Student: How does a binder grip a surface that mixes tyrosine rings and a greasy methionine with acidic side chains? That is the problem at this site on the adenylation domain of an NAD-dependent DNA ligase from Caudoviricetes.

The target sequence: MNNEEIKTLIRRRRAQMLVHSYLYYHTDDPIITDECWQFWANNLEQLQTENPKCCKIGFYDKEFKDWDGTTGMHLPSNIIIKQKAEQVSRAFHKLKETENYT

The starting nanobody: EVQLQASGGGFVQPGGSLRLSCAASGATFGVLAAGWFRQAPGKEREFVSAIKNSEDVTHYYADSVKGRFTISRDNSKNTVYLQMNSLRAEDTATYYCAWAGYNPGGRRSHYWGQGTQVTVSS

In silico complex, binder last:
Amino acid sequence: MNNEEIKTLIRRRRAQMLVHSYLYYHTDDPIITDECWQFWANNLEQLQTENPKCCKIGFYDKEFKDWDGTTGMHLPSNIIIKQKAEQVSRAFHKLKETENYT
Amino acid sequence: EVQLQASGGGFVQPGGSLRLSCAASGATFGVLAAGWFRQAPGKEREFVSAIKNSEDVTHYYADSVKGRFTISRDNSKNTVYLQMNSLRAEDTATYYCAWAGYNPGGRRSHYWGQGTQVTVSS
């Protein structure tokens, strides 16, 4: 992967940690398993450790500076994250309904 | 299986102090991180504080509690504490402890304790 692809993946993993940590800790309605969360958490740590020059992307750079995949308890839960998490949760639950009727 | 016992809540006047405790039992593989969340009636659960058990122990605080609350851990008792000083009416909530660690099968898991009520009122 080139540096732009790595930065895009880092952004995606940071977003995944923010959304799914919010759903678990603030709503008690996780839509992924602890295993999946931990897989993405470890992958983010590896990406950032192996690519330190790709870690300044303008997307929660400070909050993920010391990311080691240990916990998401402290991650921000501002209105932007809340709205994204609720959108993802609604889409997930609607998809499960469709599968039951299709 | 891991069980978390939260205690130390109660009634206190503004400016007072309380110390919450969260003891984990049944956990044989250690606590990687522990923290406190709180929820007032009609409000969503919010982050208060967390402690990460790494080579360099890291402490996290919500902005609303920085300088007033202190999180600490006693590994020998498998217990996490929240020292709450200079309490205010807005600190009134049910406080929940959360634990991240390994279950008996060695798999990463997350656990919640029962809530303990903190009431700050004149």

Tutor: It has to cover the oily parts while giving the polar groups partners. Every structure and every effect on binding here comes from computation, not experiment. Numbering runs sequentially along each chain rather than by an antibody scheme, and all swaps are in the binder.

Student: The first trial puts methionine in place of Ala98, a CDR3 residue that grazes target Tyr25 and Met73. Does predicted binding go down?

Tutor: Yes, it goes down, so the starting design remains the current lead. Methionine does pack against both target residues, and those contacts don't explain the loss.

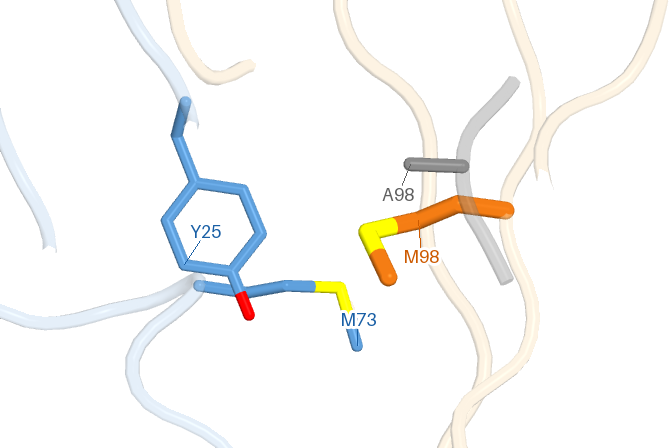
Methionine in place of Ala98 near target Tyr25 and Met73, with the old side chain gray, the new one orange and the target's residues blue. Only one of the repeated predictions is pictured each time, with dashes for its possible hydrogen bonds; the description keeps to bonds found in a majority of the models.

Student: His110 in CDR3 rests on target Tyr24 and hydrogen-bonds to Tyr25. Does aspartate in place of His110 push predicted affinity up or down?

Tutor: Up, and this becomes the current lead. Aspartate keeps the packing and hydrogen-bonds to both tyrosines. A carboxylate is a good acceptor for tyrosine hydroxyls, which probably accounts for the gain.

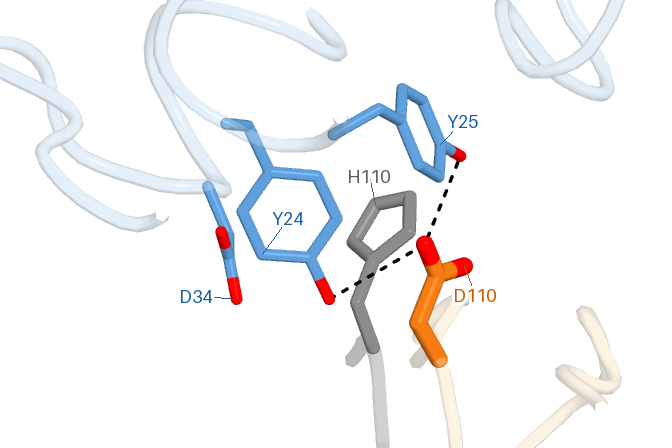
Aspartate in place of His110, with target Tyr24, Tyr25 and Asp34.

Student: What does proline in place of Ala34 do to recognition? That CDR1 alanine only brushes target Met73.

Tutor: Predicted recognition suffers badly. Proline brushes Met73 too, but the salt bridge from binder Lys52 to target Asp68 disappears. Proline restricts the backbone and cannot donate a backbone hydrogen bond, so it may distort the binding face.

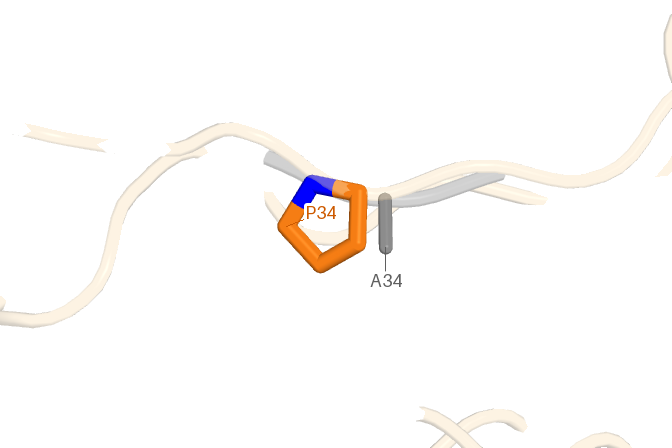
Proline in place of Ala34, with no target residue close enough to be drawn.

Student: Lys52, in CDR2, lies against target Asp68 as well as pairing with its charge. Is my colleague right to expect poorer binding with leucine in place of Lys52?

Tutor: The prediction agrees with your colleague. Leucine packs against target Thr71, but that apparently cannot repay the lost salt bridge.

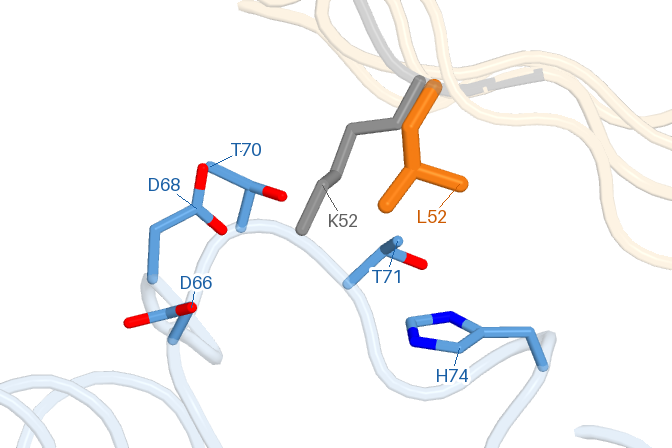
Leucine in place of Lys52, with target Asp68, Thr70 and Thr71.

Student: Arg108 in CDR3 touches target Thr70 and hydrogen-bonds to its backbone. With lysine in place of Arg108, is modelled binding tightened or loosened?

Tutor: Seemingly neither, so arginine stays. Lysine keeps the Thr70 contacts and adds hydrogen bonds to target Gln38 and the Gly69 backbone. Either long, positive donor seems to serve in this arrangement.

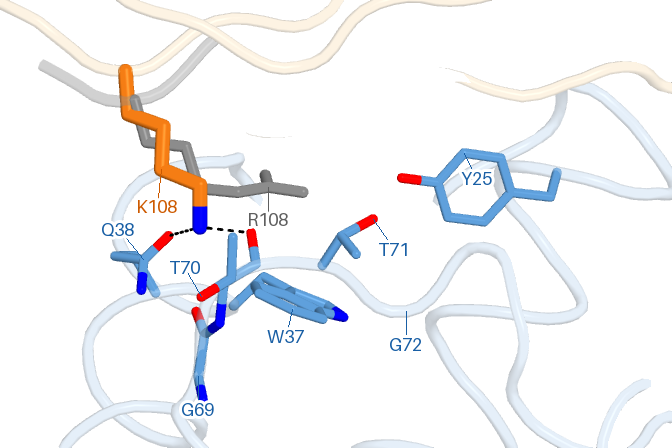
Lysine in place of Arg108, with target Gln38, Gly69 and Thr70.

Student: Gly35 in CDR1 makes only glancing contact with target Met73. Could isoleucine in place of Gly35 weaken the interaction?

Tutor: Yes, it is predicted to weaken it greatly. No reliable bound arrangement emerges, so there are no new contacts to read. Perhaps a branched side chain has no room where glycine sits.

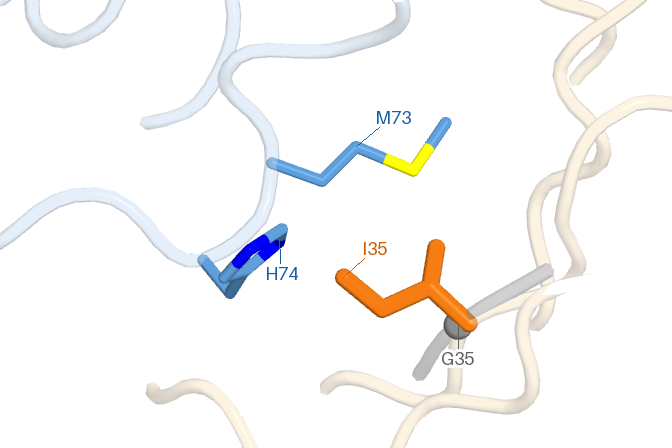
Isoleucine in place of Gly35, with target Met73 and His74.

Student: Back at the salt bridge to target Asp68, does predicted binding fall with asparagine in place of Lys52?

Tutor: Yes, steeply. Asparagine hydrogen-bonds to Asp68, while binder Asp110 loses its bond to target Tyr24. A short, neutral donor looks like a poor substitute for a charge. Why it fares worse than leucine is unclear.

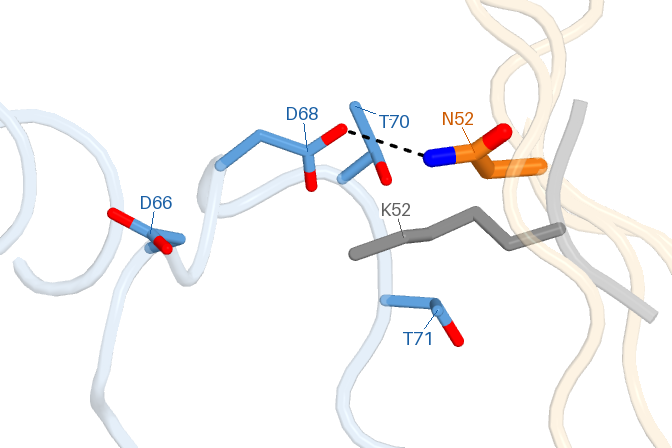
Asparagine in place of Lys52, with target Asp66, Asp68 and Thr70.

Student: In the current lead, Ala98 just grazes target Met73. Which way does histidine in place of Ala98 move predicted affinity?

Tutor: Neither direction, it seems, and alanine stays. Histidine packs against target Tyr24, Tyr25 and Met73 and hydrogen-bonds to Tyr24, but binder Asp110 loses its bonds to both tyrosines. The gains and losses may simply cancel.

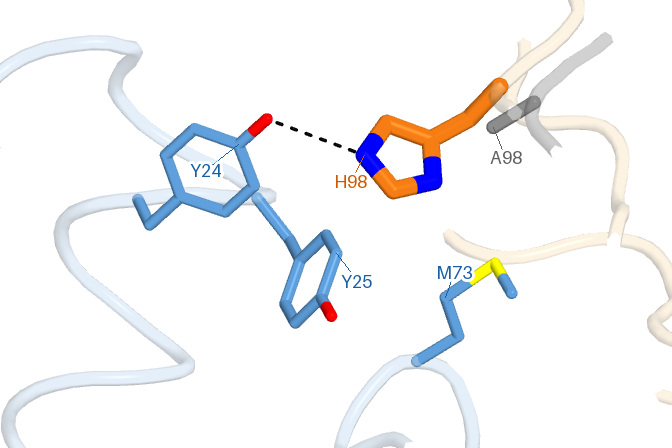
Histidine in place of Ala98, with target Tyr24, Tyr25 and Met73.

Student: How does tyrosine in place of Arg108, the residue bonded to the backbone of target Thr70, affect recognition?

Tutor: Modelled recognition suffers greatly. The ring lies against Thr70, but the hydrogen bond is gone. Since lysine was tolerated, the position probably needs a flexible, positive donor more than bulk.

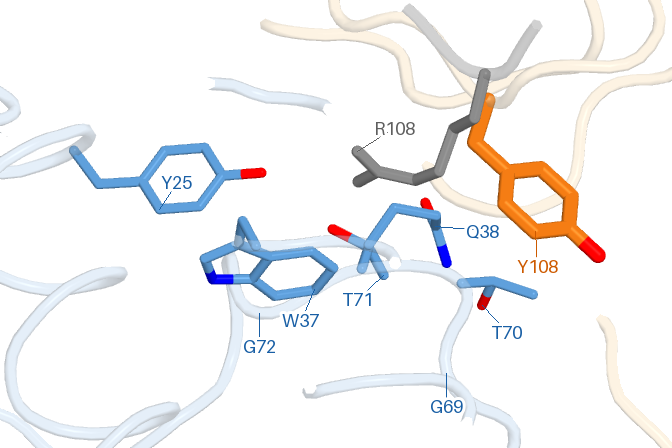
Tyrosine in place of Arg108, with target Trp37, Gln38 and Thr70.

Student: Leu32 in CDR1 leans on target Thr70. Would my colleague be right to expect weaker binding with arginine in place of Leu32?

Tutor: No, it is predicted to bind more strongly, and it becomes the current lead, keeping Asp110. Arg32 still leans on Thr70, and the larger changes are in CDR3. Binder Arg107 now packs against target Asp34 and Glu35, while Arg108 gives up its Thr70 backbone bond and moves against target Tyr24. The gain may come from that rearrangement, or from extra positive charge near an acidic surface.

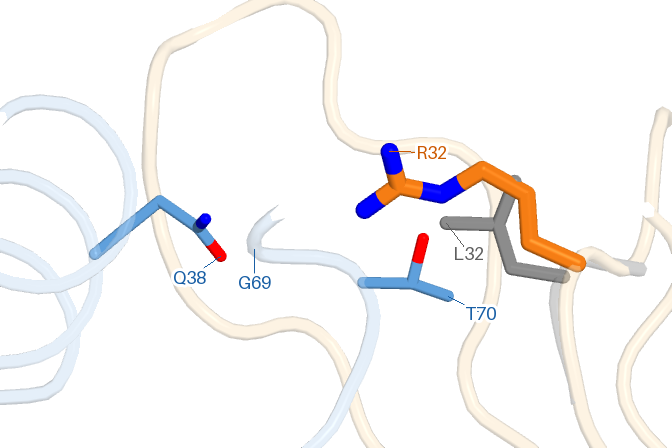
Arginine in place of Leu32, with target Gln38, Gly69 and Thr70.

Student: Arg108 now lies against target Tyr24, Asp34 and Trp37, with a salt bridge and a backbone-to-backbone hydrogen bond to Asp34. In this setting, does lysine in place of Arg108 tighten or loosen modelled binding?

Tutor: It loosens it, by the look of it. Lysine keeps the packing and the salt bridge, but the backbone bond goes, and binder Arg107 loses contact with Asp34. Arginine's flat guanidinium may suit these aromatic neighbours better. A swap that was neutral in one lead can be costly in another.

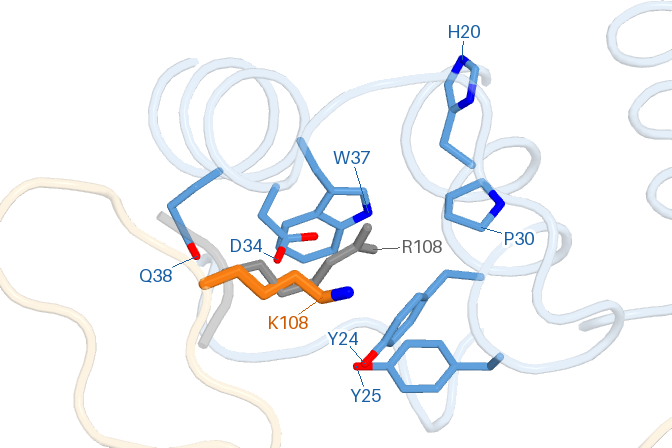
Lysine in place of Arg108, with target Tyr24, Asp34 and Trp37.

Student: Asn103 in CDR3 hardly reaches target Gln38. Could serine in place of Asn103 weaken the interaction?

Tutor: Unlikely; predicted binding stays similar, and the current lead stands. Serine makes no lasting target contact, which suggests that asparagine was contributing little.

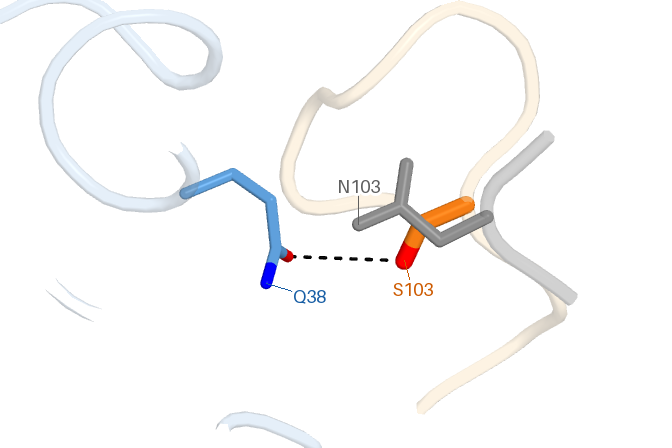
Serine in place of Asn103, with target Gln38.

Student: With Arg108 settled against target Tyr24, Asp34 and Trp37, does tyrosine in place of Arg108 lower predicted binding?

Tutor: Yes, it drops. Tyrosine leaves those partners and packs against target Gln38. Binder Arg32 picks up hydrogen bonds to Gln38 and the Thr70 backbone, but framework Arg45 loses contacts with target Tyr24 and His26. The missing charge is a likely part of the cost, though lysine shows that charge alone is not enough.

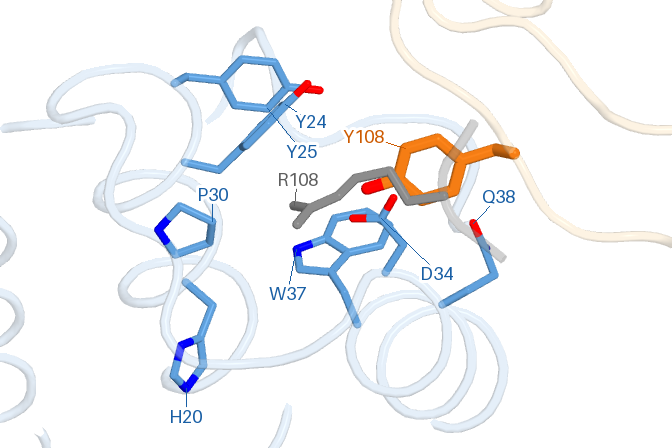
Tyrosine in place of Arg108, with target Tyr24, Asp34, Trp37 and Gln38.

Student: Ala100 in CDR3 lightly touches target Thr70, Thr71 and Met73. Does methionine in place of Ala100 send predicted affinity up or down?

Tutor: Down, by a lot. Methionine packs against Thr71 and Met73, and binder Arg107 gains a salt bridge to target Glu35. However, binder Arg45 and Arg108 lose contacts with target Tyr24, and Arg107 parts from Asp34. The extra bulk may shift the binder away from those residues.

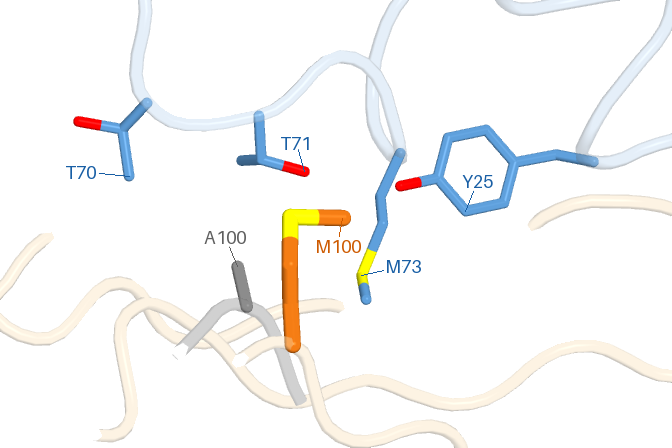
Methionine in place of Ala100, with target Thr70, Thr71 and Met73.

Student: Asp110 sits against target Tyr24 and hydrogen-bonds to both it and Tyr25. What happens to recognition with tryptophan in place of Asp110?

Tutor: It is predicted to suffer severely. Tryptophan packs against target Tyr24, Asp34 and Trp37, but makes neither hydrogen bond. Binder Arg45 also loses bonds to the target backbone from Tyr24 to His26. Together with the histidine comparison, this suggests that a compact acceptor fits here better than a ring.

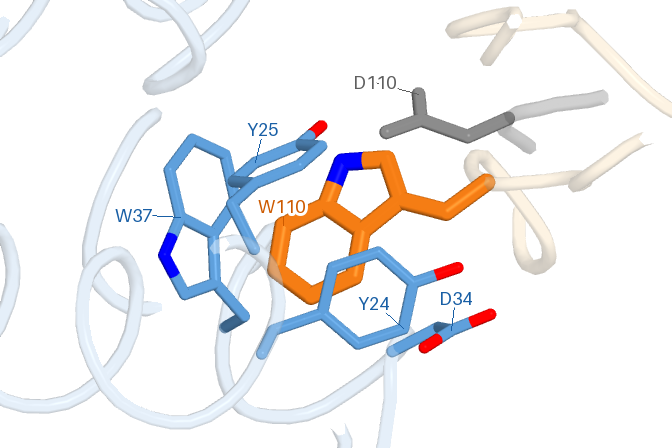
Tryptophan in place of Asp110, with target Tyr24, Tyr25, Asp34 and Trp37.

Student: Lys52 still pairs with target Asp68 and also touches Thr70. Is serine in place of Lys52 a poorer binder, as my colleague expects?

Tutor: Yes, far poorer in the prediction. Serine holds no steady contact with the target. Like leucine and asparagine, it cannot form the salt bridge, which is the likeliest shared cause.

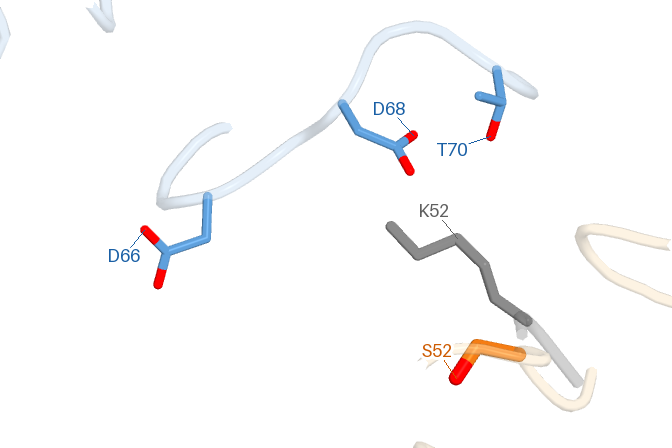
Serine in place of Lys52, with target Asp66, Asp68 and Thr70.

Student: Gly106 in CDR3 skims target Glu35 and Gln38. With tyrosine in place of Gly106, is modelled binding tighter or looser?

Tutor: Looser, it appears. The ring only skims those residues and target Asn42, while binder Arg108 loses its backbone bond to target Asp34. Glycine may permit a loop shape that tyrosine disfavors.

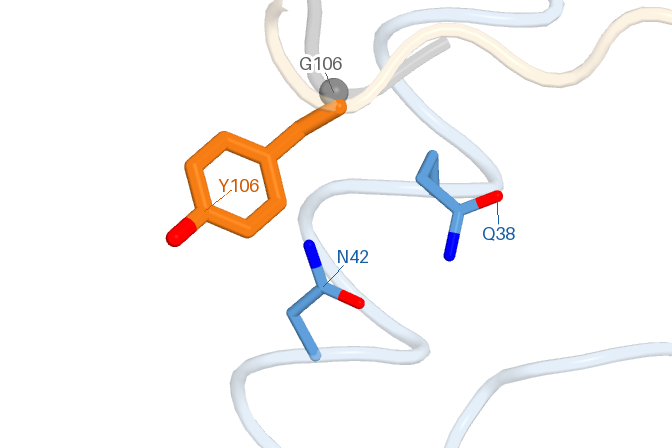
Tyrosine in place of Gly106, with target Gln38 and Asn42.

Student: Which design comes out best overall?

Tutor: The one with aspartate in place of His110 and arginine in place of Leu32. It is predicted to bind far better than the start, and its interface is modelled with confidence.

Its sequence: EVQLQASGGGFVQPGGSLRLSCAASGATFGVRAAGWFRQAPGKEREFVSAIKNSEDVTHYYADSVKGRFTISRDNSKNTVYLQMNSLRAEDTATYYCAWAGYNPGGRRSDYWGQGTQVTVSS

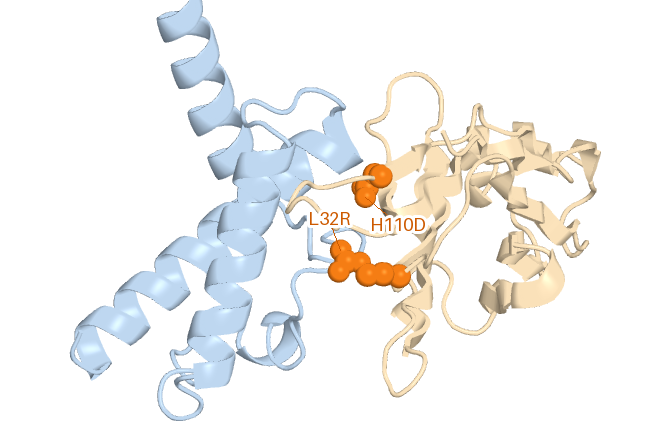
The whole final complex, with the target pale blue, the binder pale orange and the side chains that differ from the start as orange spheres.

Student: So what does this target want from a binder?

Tutor: The predictions favor a small acceptor, Asp110, for target Tyr24 and Tyr25, with positive side chains elsewhere: Lys52 for target Asp68, Arg108 for target Asp34 and its aromatic neighbours, and Arg32 beside target Thr70.

The framework also carries much of the modelled interface, although no swap tests it. Binder Phe37, Phe47, Tyr60 and Trp112 together cover target Tyr24, Tyr25, Met73 and His74, while binder Arg45 bonds to the target backbone.

The predictions argue against removing the charge at binder positions 52 or 108, putting proline at 34, or adding bulk at 35, 100, 106 or 110. Enlarging Ala98 brings no predicted gain. On this surface, they favor keeping well-placed polar partners over adding packing that displaces them.